Researcher: The target, a bacterial DUF5619 domain-containing protein: MKEIEIHTESAPDDYHAAQQIADEIAEKELGEFMLLSWYDKDRDFEAPQHSSECHLDSAIPGYVDYGHNHGAILKIDIDYGRFVYFYRGLDDTQDNEHIFDI

The starting binder: ESEKTRFFKELERRLERGEELSFKELVREIAKMTGRSPKTVARLIRSAYLLYKEDPNDLGNYSDLVEVTLNLTPEEAEALNRAIIAWIRANQ

A model of the two together, with the target as the first chain:
Amino acid sequence: MKEIEIHTESAPDDYHAAQQIADEIAEKELGEFMLLSWYDKDRDFEAPQHSSECHLDSAIPGYVDYGHNHGAILKIDIDYGRFVYFYRGLDDTQDNEHIFDI
Amino acid sequence: ESEKTRFFKELERRLERGEELSFKELVREIAKMTGRSPKTVARLIRSAYLLYKEDPNDLGNYSDLVEVTLNLTPEEAEALNRAIIAWIRANQ
Repeated sequence: MKEIEIHTESAPDDYHAAQQIADEIAEKELGEFMLLSWYDKDRDFEAPQHSSECHLDSAIPGYVDYGHNHGAILKIDIDYGRFVYFYRGLDDTQDNEHIFDI
Repeated sequence: ESEKTRFFKELERRLERGEELSFKELVREIAKMTGRSPKTVARLIRSAYLLYKEDPNDLGNYSDLVEVTLNLTPEEAEALNRAIIAWIRANQ
């Protein structure tokens, strides 16, 4: 899995602003991409909220475990863990020829 | 409740009643209501479909991703996530 650390000169206002930075990098790295999981330190909020995979022992945070279990190939860390995003490629062969005709 | 929440709840009801919407039509309605690009909306729905195919029970947690991707309130995102699930179930 590739890990990219971004250290901003002007901190993003919130996780929405940070996600725009992360998504741009994910598109450059993966082409078609999907976001799997993320962490927002400002709110101490992880997504998805998945308690069954994250026991309260401190070994692995739930959003990290979720990303790994769902095939994450890219981790983007913005400002020393303030905003962390896990991505995988969105395979074009998942386009069923009749339901994703866009 | 917001206008977006009402719209997404009605969209879920339309799909559950058997209204047929193509992927293109679904993307258009969501993009119009949210003000987000059709490309962003399409990527979100394709992502949801992939997760649904891999683990249908996992998609219940997808509303957090809908919220962050489309800059919606939690209530709006939950309503839209339910509509996306309804569409996926009707078209799988």

Where do they meet?

Modeller: Binder helix 3 lies against target F33, M34, L90, I99 and F100, helix 4 against L35, W38 and A47 to H50, and helix 2 reaches I102. All structures and binding changes here are computed, not measured.

Researcher: Round one is Y49K/D58Q/N61F. In the binder, Y49 (helix 3) contacts target N96, I99 and F100, loop residue D58 hydrogen-bonds to Y66 and H70, and N61 (helix 4) meets P48 and H50. Would it hold more firmly?

Modeller: No, less firmly, by prediction, so the start stays. K49 pairs with target E97, Q58 loses its hydrogen bonds, and F61 keeps the same neighbours. Lost packing around target F100 may contribute.

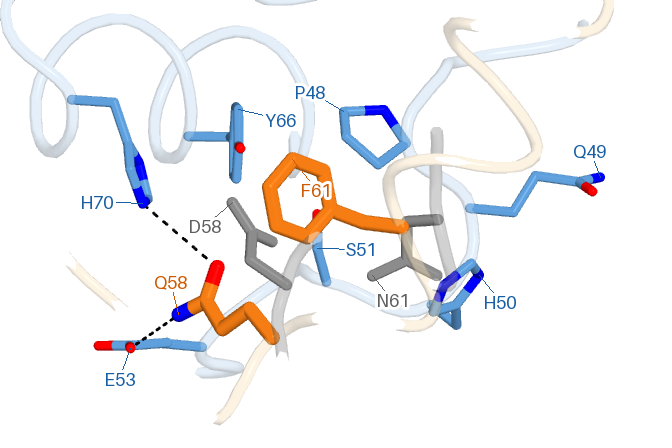
N61F and D58Q near target P48, H50, Y66 and H70, with old side chains gray, new ones orange and target residues blue. Dashes in these pictures mark polar contacts in a single prediction; the description keeps to bonds found in a majority of the models.

Researcher: In helix 3, K39 salt-bridges to target E27 and R43 rests on F33. Does K39M/R43L bind more tightly than the start?

Modeller: No, less tightly in the model, so it is dropped. M39 has no steady partner and L43 meets target E32 and L90. Removing positive charge beside acidic residues may hurt.

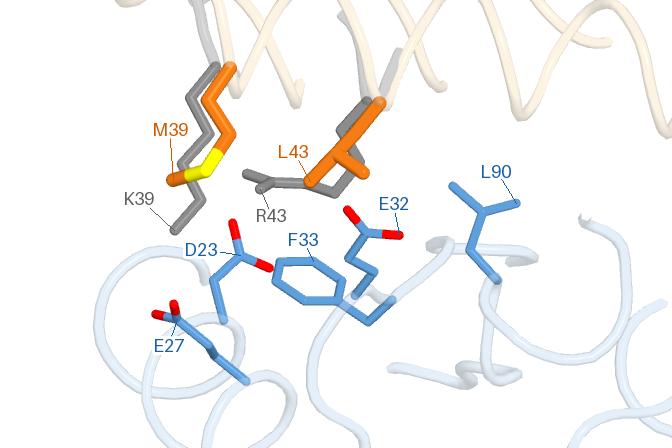
R43L and K39M near target E27, E32, F33 and L90.

Researcher: L50 touches target M34 and R88; D64, in helix 4, touches A47 and Q49's backbone. Describe L50M/D64T.

Modeller: Unchanged, as predicted binding goes, so the start remains. M50 adds target L90, while T64 trades a hydrogen bond for contact with F45, perhaps an even exchange.

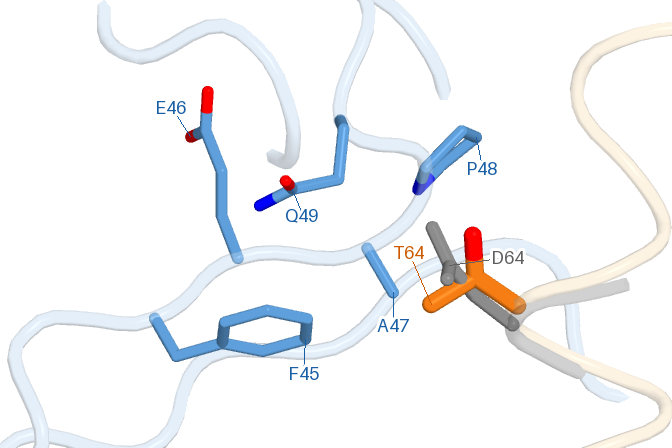
D64T near target F45, A47 and Q49.

Researcher: Besides L50, helix 3 has R46 against target L90 and F100, and E54 paired with R88. Is R46H/L50R/E54K worth keeping?

Modeller: Yes, predicted binding improves, making it the best design so far. The pose shifts: H46 retains target F100, R50 salt-bridges to E32 and E97, and binder D64 hydrogen-bonds to target H50 and Y66. These gains plausibly outweigh K54 facing the like-charged target R88.

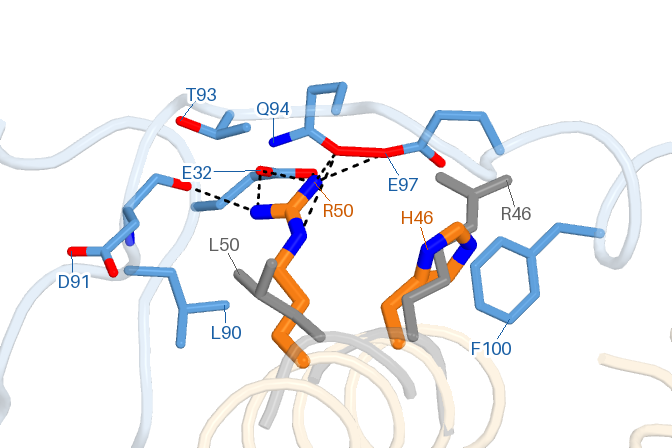
L50R and R46H near target E32, L90, E97 and F100, with the old binder laid onto the new pose.

Researcher: What happens with R50N/L72I, replacing that arginine and a loop leucine that grazes target Q49?

Modeller: Predicted binding hardly moves, so we stay with round four. N50 keeps target L90 and hydrogen-bonds to T93; I72 has no steady contact. Those salt bridges appear replaceable.

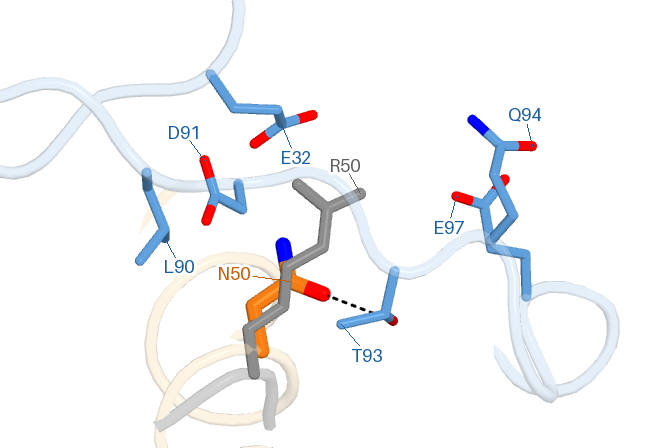
R50N near target E32, L90, T93 and E97.

Researcher: K54 sits near target R88, E67 (helix 4) contacts P48 and Q49's backbone, and N91 (helix 5) brushes I99. Does K54L/E67R/N91T improve recognition?

Modeller: No, predicted recognition is far worse, and it is discarded. The model cannot place this binder reliably, so contacts offer no explanation.

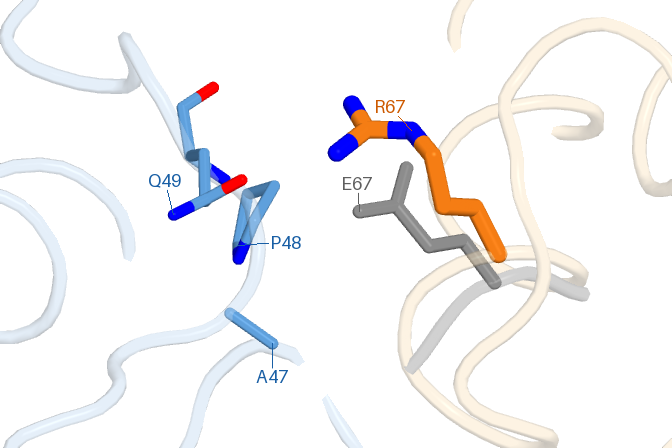
E67R with target A47, P48 and Q49.

Researcher: F23, in helix 2, leans on target F100, and K39 pairs with E27. Would F23S/K39E grip more firmly?

Modeller: No, about as firmly in the prediction, so it isn't adopted. S23 only skims target F100 and D101, and E39 faces E27's like charge. Neither old side chain seems essential.

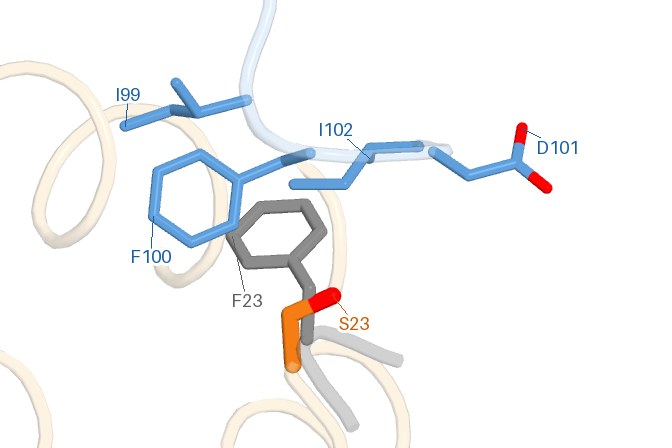
F23S near target F100, D101 and I102.

Researcher: In helix 3, H46 touches target F100 and A48 has no steady partner. Does H46R/A48I bind more tightly than the best design so far?

Modeller: Yes, it is predicted to, and we carry it forward. R46 still touches target F100 and I48 stays out of contact, but binder F23 gains a backbone hydrogen bond to target I102. The benefit may be indirect, through how the helices settle.

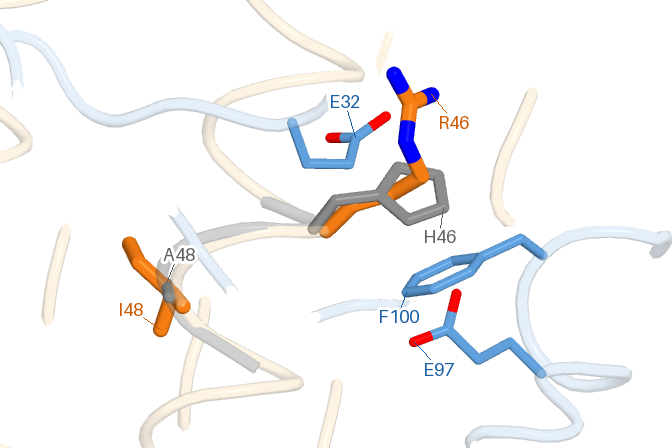
H46R and A48I with target E32, E97 and F100.

Researcher: Loop residue S22 touches target I102, while N61 now lacks a steady contact. A verdict on S22T/N61F?

Modeller: Improvement, the model predicts, and it becomes the best design so far. T22 keeps target I102, F61 nestles against L36 and H70, and binder R46 pairs with target E32. Burying the ring probably helps. In round one it faced other residues, so pose may matter.

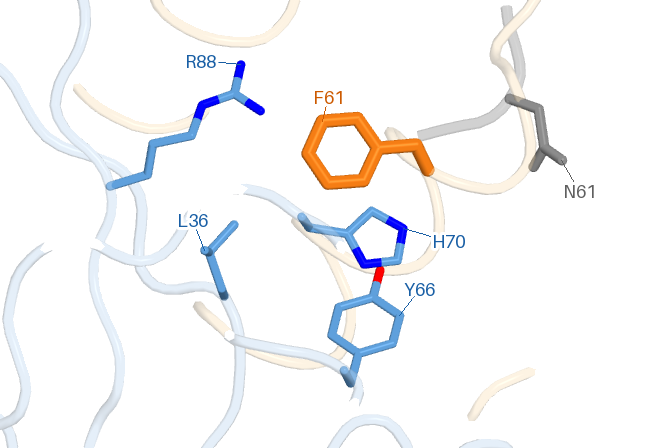
N61F near target L36, Y66 and H70, with the old binder laid onto the new pose.

Researcher: Loop residue R36 hydrogen-bonds to target H16 and Q19, and P74 (helix 5) touches Q49. Is R36Y/P74A worth adopting?

Modeller: Not especially; predicted binding barely changes. Y36 lies against both target residues and still bonds to Q19, perhaps standing in for arginine. A74 loses contact.

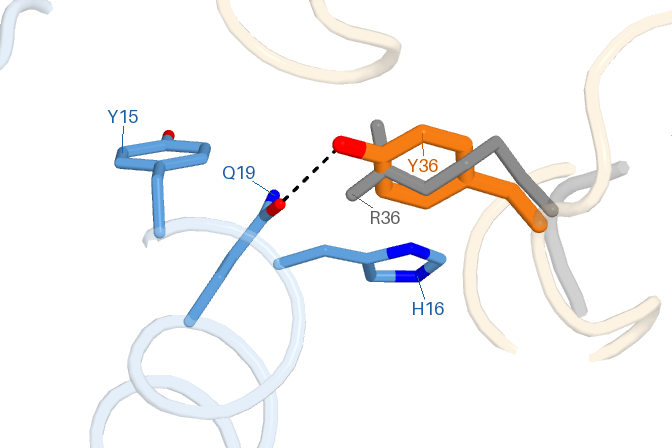
R36Y near target Y15, H16 and Q19.

Researcher: What happens with E20G/R36S, which replaces the same arginine and a loop glutamate with no steady partner?

Modeller: Very little, by prediction, so round nine stands. Neither new residue holds a contact, suggesting that R36's hydrogen bonds add little.

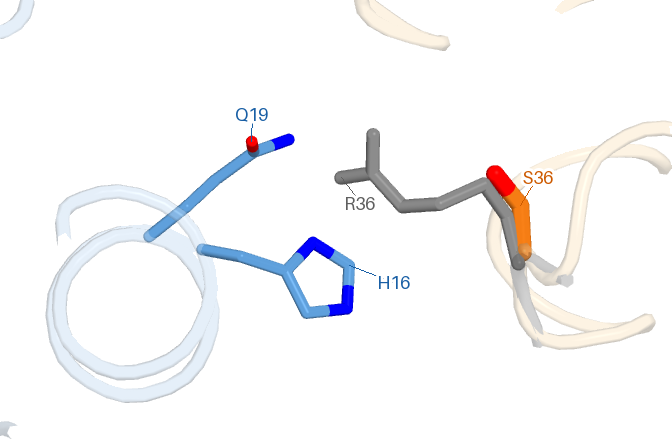
R36S near target H16 and Q19.

Researcher: T22 touches target I102, Y49 lies on E97, I99 and F100, and T69 (helix 4) has a backbone bond to Q19. Does T22N/Y49K/T69N improve recognition?

Modeller: No, modelled recognition worsens, so it is set aside. N69 bonds to target L35's backbone, but N22 and K49 lose their partners. A looser hold on the target's hydrophobic end is a likely cause.

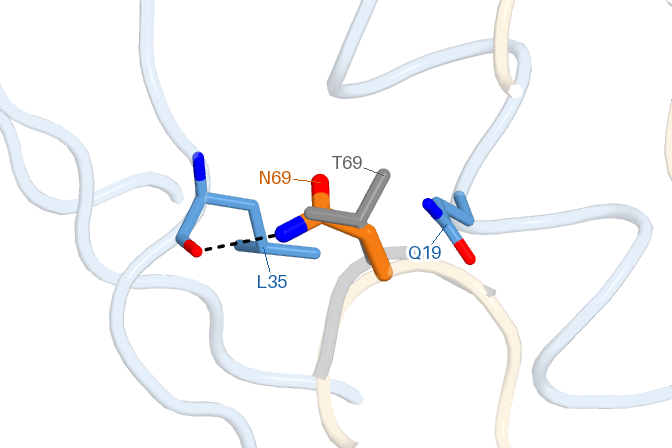
T69N near target Q19 and L35.

Researcher: F23 contacts target F100 and I102, F61 meets L36 and H70, and E67 meets P48 and Q49. Would F23K/F61M/E67D hold more firmly?

Modeller: No, far less firmly in the model, and it is dropped. K23 keeps only target F100, M61 moves to M34, and D67 keeps only the Q49 bond. Binder K24 also releases target I102. Weakening separate patches together may explain it.

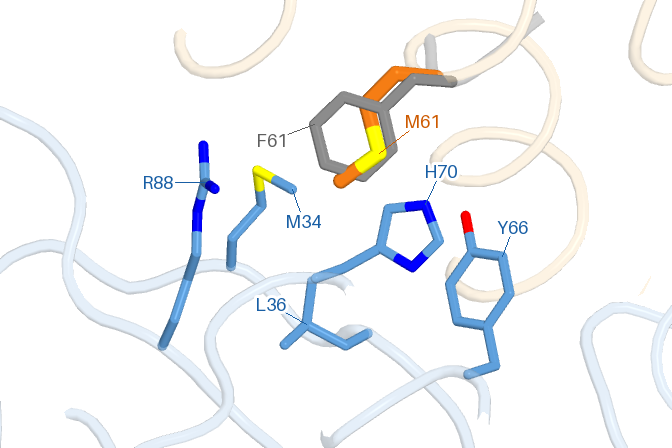
F61M near target M34, L36 and H70.

Researcher: R43 rests on target F33, Y49 on E97, I99 and F100, and P74 on Q49. Does R43K/Y49H/P74I bind more tightly than the best design so far?

Modeller: No, predicted binding is weaker, so it isn't kept. K43 turns to target E27, H49 bonds to D95 but leaves I99, and I74 keeps Q49. Binder R46 loses target E32 and S47 loses M34, so helix 3 may sit less well.

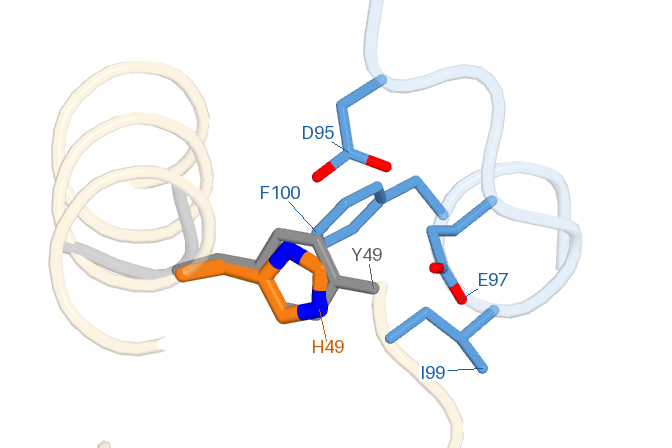
Y49H near target D95, E97, I99 and F100.

Researcher: F23Y/R36Y/Y49V changes residues touching target F100 and I102, H16 and Q19, and E97, I99 and F100, respectively. One word?

Modeller: Neutral, in the prediction, so round nine stays. Y23 and Y36 largely preserve the contacts, and V49 keeps only target F100. A small hydrophobic side chain may suffice there.

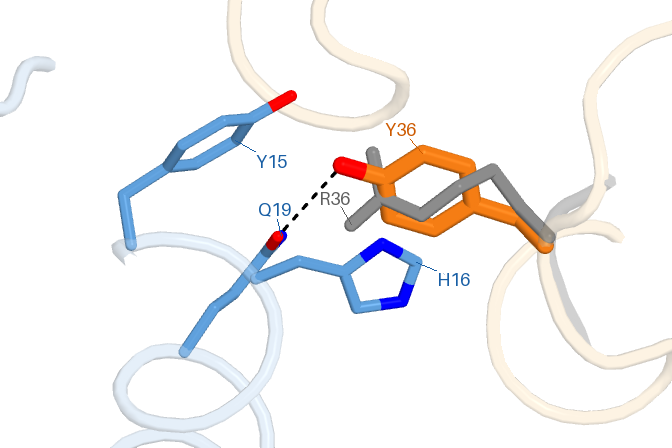
R36Y beside target Y15, H16 and Q19.

Researcher: K39 pairs with target E27, and loop residue T73 grazes Q49. Is K39S/T73V worth keeping?

Modeller: Not particularly; computed binding is about the same. S39 loses the salt bridge and V73 still just brushes target Q49. That bridge again looks dispensable, hinting that R43L mattered more in round two.

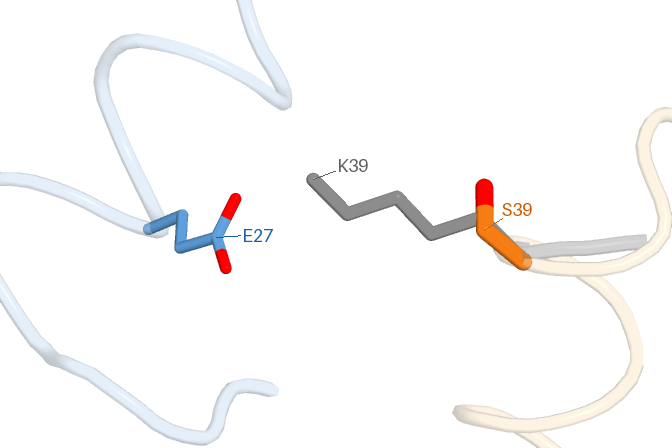
K39S near target E27.

Researcher: Which design is best overall?

Modeller: Round nine's, predicted to bind far better than the start. It carries S22T/A48I/L50R/E54K/N61F, with R46 restored: ESEKTRFFKELERRLERGEELTFKELVREIAKMTGRSPKTVARLIRSIYRLYKKDPNDLGFYSDLVEVTLNLTPEEAEALNRAIIAWIRANQ

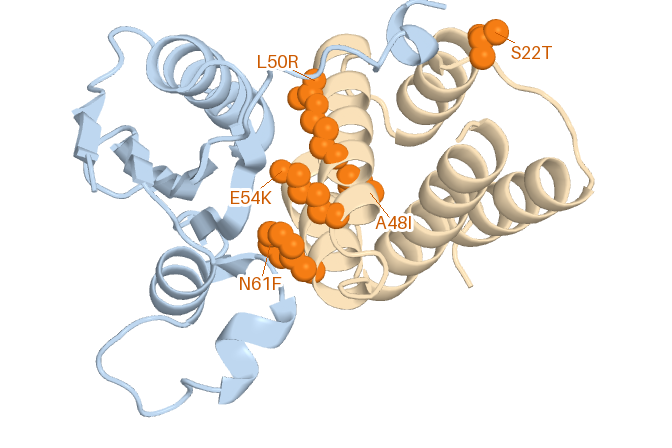
The final complex, with the target pale blue, the binder pale orange and side chains differing from the start as orange spheres.

Researcher: What does this target want from a binder?

Modeller: The predictions favor hydrophobic cover for target I99 and F100 from binder Y49 and W87, with residues 22 to 24 holding target I102. Binder R46 and R50 suit the acidic patch at target E32 and E97, though asparagine is tolerated at 50. On helix 4, they favor aromatic F61 against target L36 and H70, D64 bonding to H50 and Y66, and V68 packed against L35 to W38. Binder positions 36 and 39 are permissive.

Be wary of lysine or histidine at binder position 49, and of replacing R43 or E67. Each appears only in designs predicted to bind worse, though always alongside other replacements, so none is individually proven responsible.